# Designing a minibinder against a bacterial acyl carrier protein

At the start of a helix in bacterial acyl carrier protein, just after an aspartate, sits a serine. In this family, that serine normally carries the phosphopantetheine arm that holds growing acyl chains. Here it is part of the target site for a 94-residue minibinder. Every structure and binding outcome below is computed, and none has been measured.

The target sequence is: MTITTEALREFIKDNFLFGREPNFSNDESFLDMGLIDSTGVLELVGHLEREYRIKIEDDELVPDNLDSINRIVEFVVSKQAAAWC

The starting binder is: SFEGTTPEERRALRKEGRKIAKAWAKRLRALPPEERPAVARKILADALAGAKTEEDLKLLADTGLALNEEVPKSEIELDWIIGVFLVKVRNALK

A model of the two together, with the target as the first chain:
């Protein structure tokens, strides 16, 4: 279960954009765009944990890890790599 | 999900949660907009730290959902803060 920017853009399209293609770069801040509301954060975290079989700890729920497509991909990859240690 | 909770108890939790959320929203609205995120983080962190029982956590879940309804979507940073709070409450209930 390898996360890709394409897979995450598809999730965002289907769950936050009502099927519209994301018209923003993979570096664009979700906060700056107002893309995700409070229930959307809950849905996003649940999706990442379920789809990529990771546990996101309370202290990891920060914009550095979650505020863009690229930040999420890098975060999930690092969580999956740590699980093999 | 509040397994083991009657319909009457679920209604009571939602009603109390809305009451608390309105009080929190009133406190935040009284602040300059730039101060609201820091104060919201403190309010929510204090509430979570003070939750001692599963029933307290169930109340906080309903309160967080109600606060999401009270805060305008234009308050983007507050929306994120409330969302993180909801994830933390869910994790504590597990």

The target's serine is Ser38, and the aspartate is Asp37. Nearby, the target has a hydrophobic surface that includes Leu31, Val41, Leu42, Val45, Leu61 and Leu66, along with the acidic Glu49 and Asp58. The starting binder meets this site mostly with its fourth helix. Each step mutates the working design, meaning the best one so far, and is judged against it.

1. What does K88Y do in the binder's fourth helix? It lowers predicted affinity. Lys88 rests against the target's Asp58, whereas the tyrosine variant cannot be placed reliably on the target. A flexible, positive side chain probably suits this acidic neighbour better than a bulky ring does. The starting binder remains the working design.

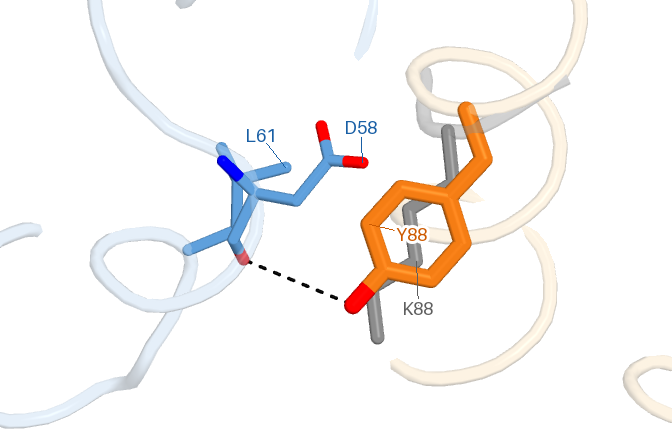
K88Y is shown near the target's Asp58 and Leu61, with the old side chain in gray, the new one in orange and target residues in blue. Dashes in these pictures mark polar contacts in a single prediction; a bond that most other predictions lack is treated as absent in the text.

2. How does the binder respond to G83N, in the same helix? Predicted affinity is much lower. Gly83 only grazes the target's Ser38 and Val41, and with asparagine there, no dependable binding arrangement emerges. The likely reason is that the helix passes too close to the target to leave room for this side chain, so glycine stays.

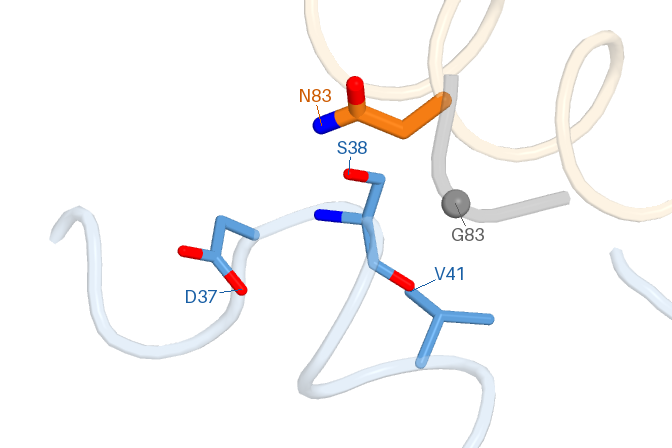
G83N is shown with the target's Asp37, Ser38 and Val41.

3. What happens when I76G removes a side chain early in the fourth helix? Predicted affinity is higher, and Gly76 joins the working design. Ile76 lies against the target's Leu31 and Gly34, while glycine just brushes Leu31. Farther along, the binder's Leu86 gains contact with the target's Ser38. Losing the branched side chain may let the helix settle into a better position, although the local contacts alone do not explain the gain.

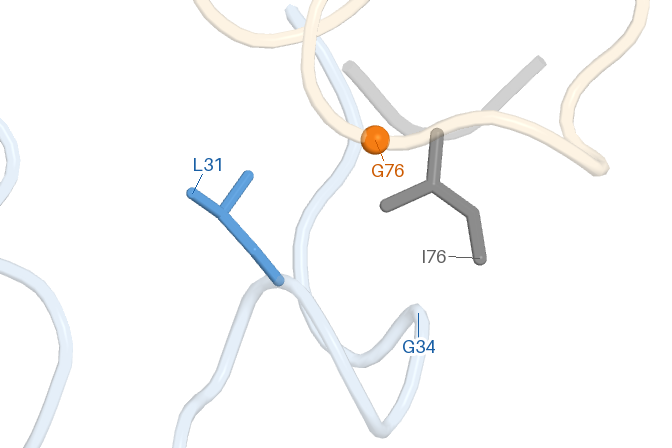
I76G is shown beside the target's Leu31 and Gly34.

4. What comes of W80Y, which exchanges aromatic residues in the fourth helix? The variant has lower predicted affinity. Trp80 spreads across the target's Leu31, Val41, Val62, Pro63 and Leu66. Tyrosine forms hydrogen bonds to the target's backbone at Leu61 and Val62, but it gives up Val41 and Leu66, and the binder's Leu86 loses the target's Ser38. The new bonds apparently cannot replace the larger ring's hydrophobic coverage, and Trp80 is kept.

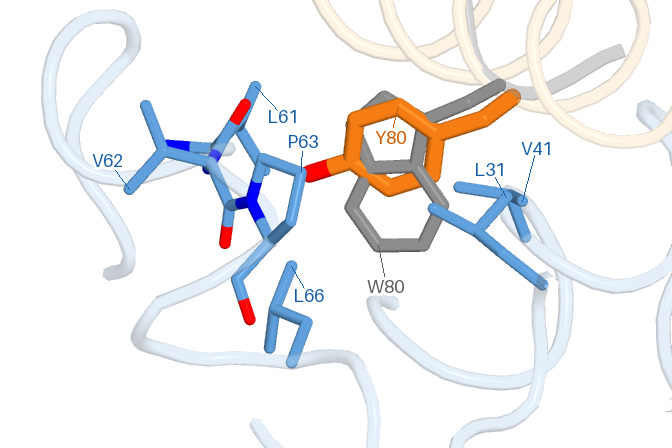
W80Y is shown among the target's Leu31, Val41, Leu61, Val62, Pro63 and Leu66.

5. How do G76D and L86E fare together in the fourth helix? They lower predicted affinity sharply, and neither is kept. Asp76, like the glycine, only skims the target's Leu31. Leu86 sits against the target's Ser38, but Glu86 makes just glancing contact with Ser38, Thr39 and Leu42. The binder's Trp80 also loses the target's Pro63. Extra negative charge may be unwelcome at an already acidic site, though the loss cannot be assigned to either mutation alone.

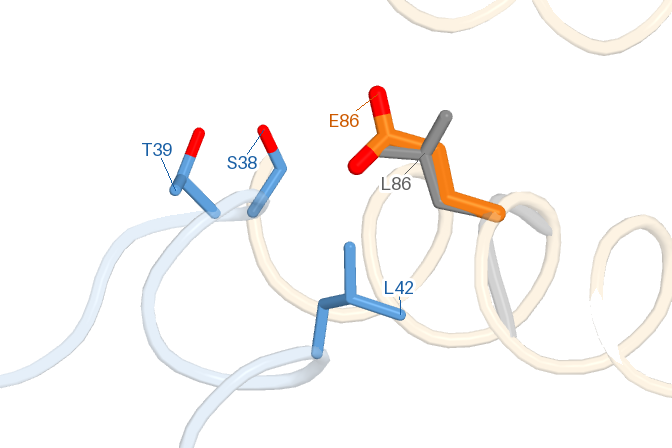
L86E is shown with the target's Ser38, Thr39 and Leu42.

6. What is the effect of V87S, also in the fourth helix? Predicted affinity falls a long way. Val87 nestles against the target's Leu42, Val45 and Leu61, while the serine variant has no trustworthy modelled position. A small hydroxyl side chain would cover less of this oily patch and be costly to bury, which plausibly accounts for the drop. Valine stays.

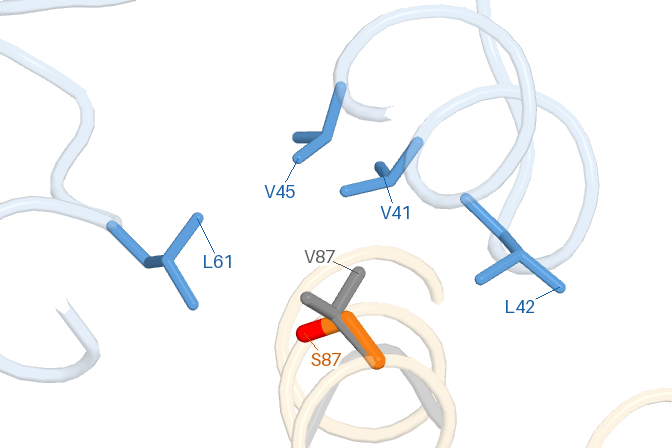
The V87S variant is laid onto the earlier design's pose, beside the target's Val41, Leu42, Val45 and Leu61.

7. Where does N68E, in the third helix, leave the binder? Predicted affinity is essentially unchanged. Asn68 touches the target's Ser38 and hydrogen-bonds to it. Glutamate does both too, adding a bond to that serine's backbone and contact with the target's Asp37, but this brings like charges close together. Elsewhere, the binder's Lys88 gains the target's Leu61, and its Leu86 loses Ser38. The gains and costs seem to cancel, and the working design keeps Asn68.

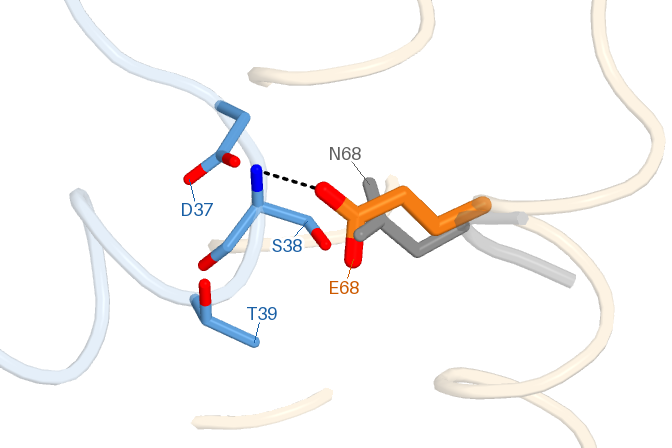
N68E is shown next to the target's Asp37, Ser38 and Thr39.

8. What follows from A61F in the third helix, combined with K73L in the loop after it? The pair gives higher predicted affinity, and both mutations carry forward. Ala61 has no consistent contact with the target, but phenylalanine reaches the target's Leu42. Lys73 forms a salt bridge with the target's Asp37, while Leu73 finds no stable partner at this stage. New hydrophobic contact may outweigh the lost charge pair, but neither mutation is tested alone.

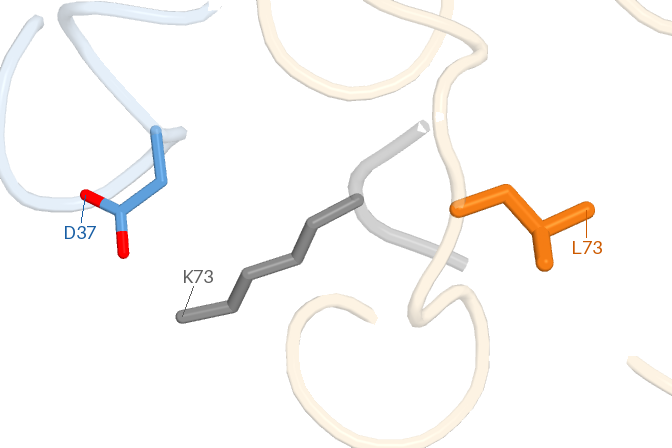
K73L is shown with the target's Asp37.

9. How does W80V change things in the fourth helix? Predicted affinity is far lower. Of the target surface that tryptophan covers, valine retains only Leu31, losing Val41, Val62, Pro63 and Leu66. Taken with the tyrosine result, this suggests that the position needs breadth and reach as well as hydrophobic character. The working design holds on to Trp80.

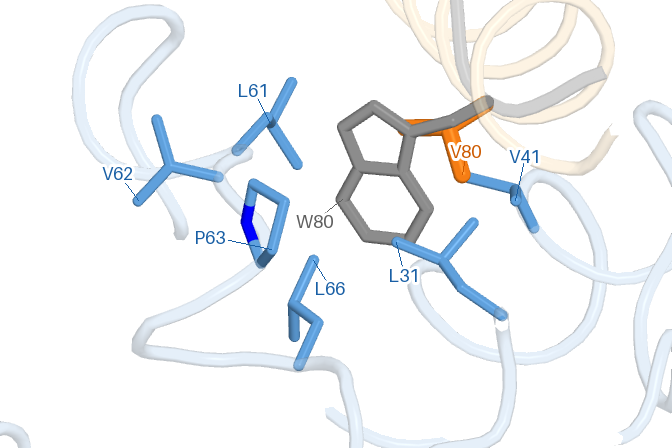
W80V is shown among the target's Leu31, Val41, Leu61, Val62, Pro63 and Leu66.

10. What about I82V, which shortens a fourth-helix side chain by one carbon? Predicted affinity stays about level. Isoleucine and valine both lean on the target's Ser38, so the extra carbon appears to contribute little. With no clear gain, Ile82 remains.

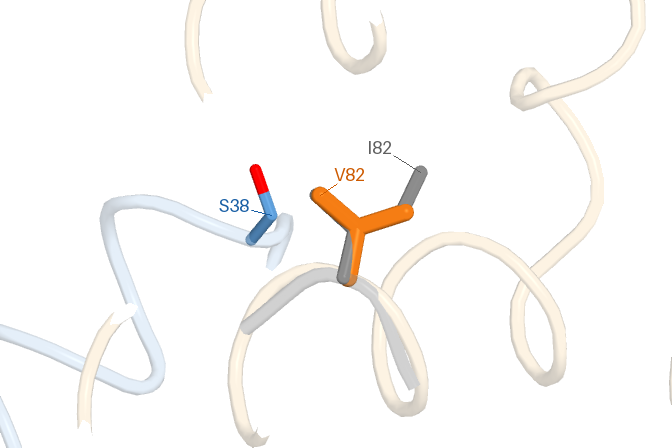
I82V is shown beside the target's Ser38.

11. What results when W80I and V87Y are made together in the fourth helix? There is a large drop in predicted affinity, and both are set aside. In the working design, Trp80 covers the target's patch around Leu31 and Leu66, and Val87 meets the target's Leu42, Val45 and Leu61. The double variant yields no reliable complex. Isoleucine may underfill one spot while tyrosine crowds the other, though their effects cannot be separated.

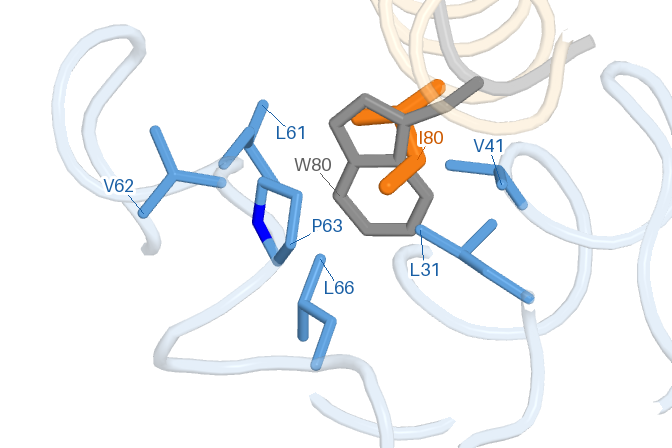
W80I is shown with the target's Leu31, Val41, Leu61, Val62, Pro63 and Leu66.

12. How does the third helix take N68L? Predicted affinity ends up much lower, so Asn68 stays. Asparagine hydrogen-bonds to the target's Ser38, which a leucine side chain cannot do, and the variant's placement becomes uncertain. Leucine is close to asparagine in size, while the longer glutamate keeps the bond and is tolerated. Hydrogen bonding is therefore probably what matters here.

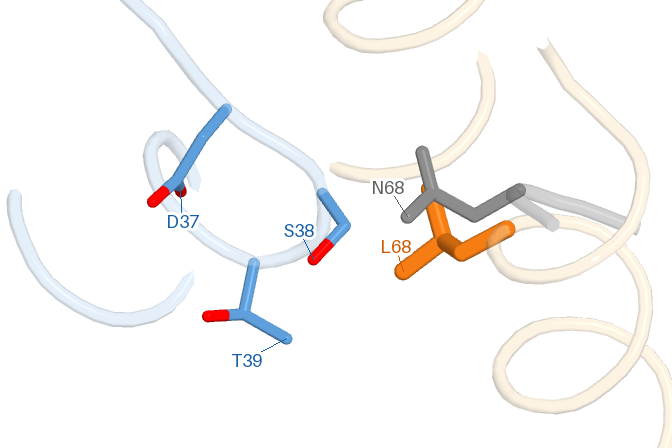
N68L is shown near the target's Asp37, Ser38 and Thr39.

13. What do the neighbouring fourth-helix mutations I82H and G83Y do? Together they make predicted affinity far lower, and neither carries forward. Ile82 lies against the target's Ser38, and Gly83 lightly touches Ser38 and Val41. With both rings added, the prediction settles on no convincing bound position. Crowding at position 83 would agree with the G83N result, but the histidine may contribute too.

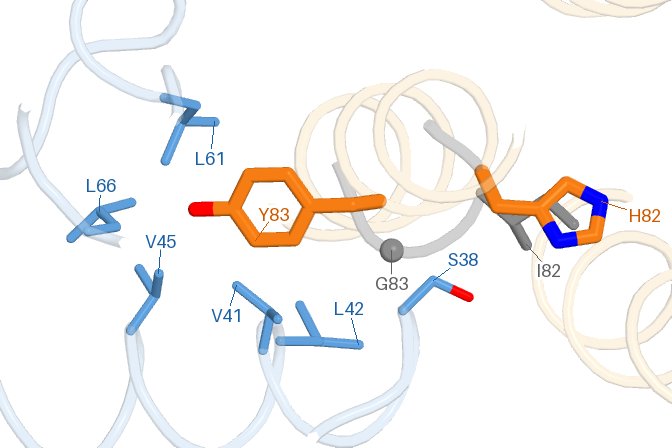
G83Y and I82H are shown with the target's Ser38, Val41, Leu42, Val45, Leu61 and Leu66.

14. What is the result of D79S with K88N, which removes two charges from the fourth helix? Predicted affinity is lower, and the working design is unchanged. Ser79 keeps the aspartate's contact with the target's Asp37, and its backbone adds a hydrogen bond to the target's Ser38. The binder's Asn68 also gains a bond to Asp37. However, where Lys88 rests on the target's Asp58, Asn88 only grazes Asp58 and Leu61. Losing the lysine could be the cost, as K88Y also suggests, but this step does not isolate it.

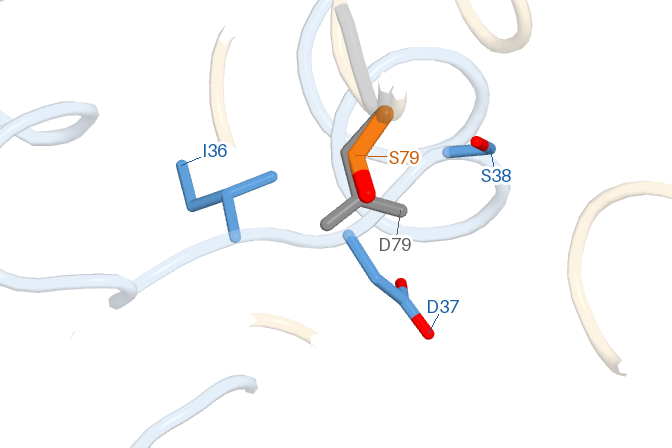
D79S is shown beside the target's Ile36, Asp37 and Ser38.

15. How does R90K, an exchange of positive residues late in the fourth helix, turn out? It gives lower predicted affinity. Arg90 touches the target's Leu42 and forms a salt bridge with its Glu49. Lysine keeps the leucine contact but loses the bridge. Arginine's longer reach and broad charged tip probably make that pairing possible, and it is retained.

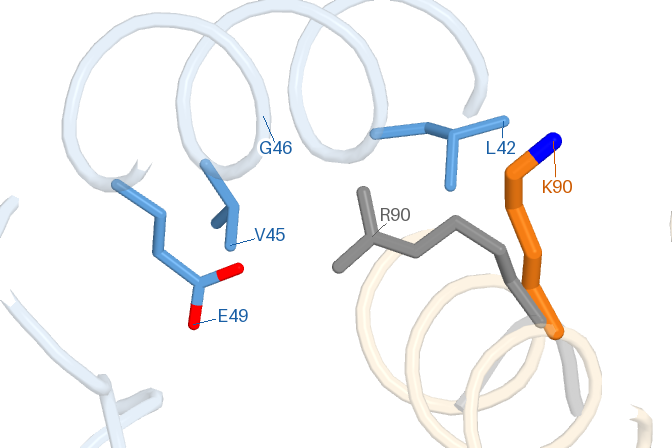
R90K is shown with the target's Leu42, Val45, Gly46 and Glu49.

16. What happens with D79H in the fourth helix and K94Q at the binder's tail? Predicted affinity is higher, and both enter the working design. Like aspartate, His79 contacts the target's Asp37, but it also hydrogen-bonds with the side chain and backbone of the target's Ser38, with its own backbone taking part. Position 94 makes no lasting contact before or after. The new bonds and the removal of a negative charge beside Asp37 offer a plausible explanation, though neither mutation is tested separately.

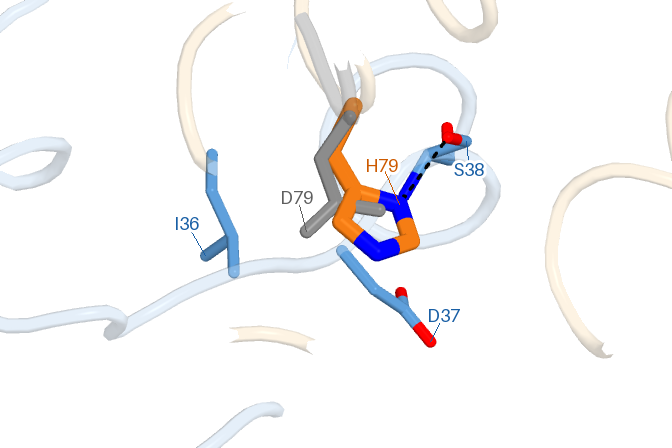
D79H is shown next to the target's Ile36, Asp37 and Ser38.

The best design of the series combines A61F, K73L, I76G, D79H and K94Q. Its predicted affinity is much higher than the starting binder's, and its interface is modelled with confidence. In this complex, the binder's Leu73 does touch the target's Asp37, and its Asn68 hydrogen-bonds to both Asp37 and Ser38.

Its sequence is: SFEGTTPEERRALRKEGRKIAKAWAKRLRALPPEERPAVARKILADALAGAKTEEDLKLLFDTGLALNEEVPLSEGELHWIIGVFLVKVRNALQ

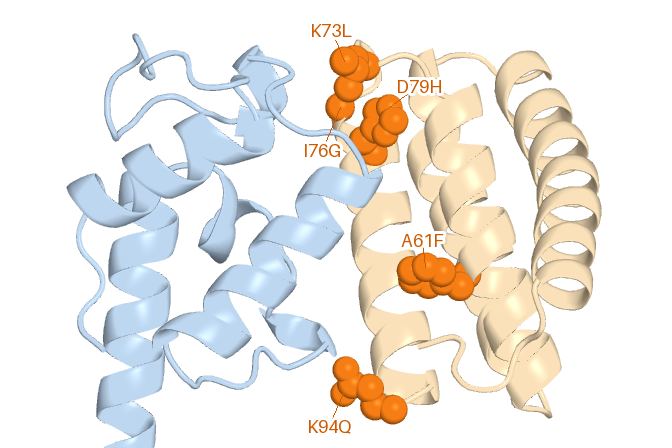
The whole final complex is shown with the target in pale blue, the binder in pale orange and the side chains that differ from the start as orange spheres.

So what does this target want from a binder? The predictions favor a helix whose hydrophobic side chains match the target's surface in size and shape. The binder's Trp80 supplies a broad ring over the target's Leu31, Val41 and Leu66, and its Val87 fits against the target's Leu42, Val45 and Leu61. The binder's Phe61, Val84 and Leu86 extend that surface, although their separate contributions are untested. Glycine is favored at binder positions 76 and 83, while isoleucine and valine serve about equally at 82.

Around the target's Asp37 and Ser38, the predictions favor hydrogen-bonding partners, represented in the best design by Asn68 and His79. They also favor long, positive side chains facing the other acids, with the binder's Arg90 at the target's Glu49 and its Lys88 at the target's Asp58. The binder changes they argue against are a smaller side chain at 80, added bulk at 83, a small polar residue at 87, a nonpolar one at 68, and acids introduced together at 76 and 86.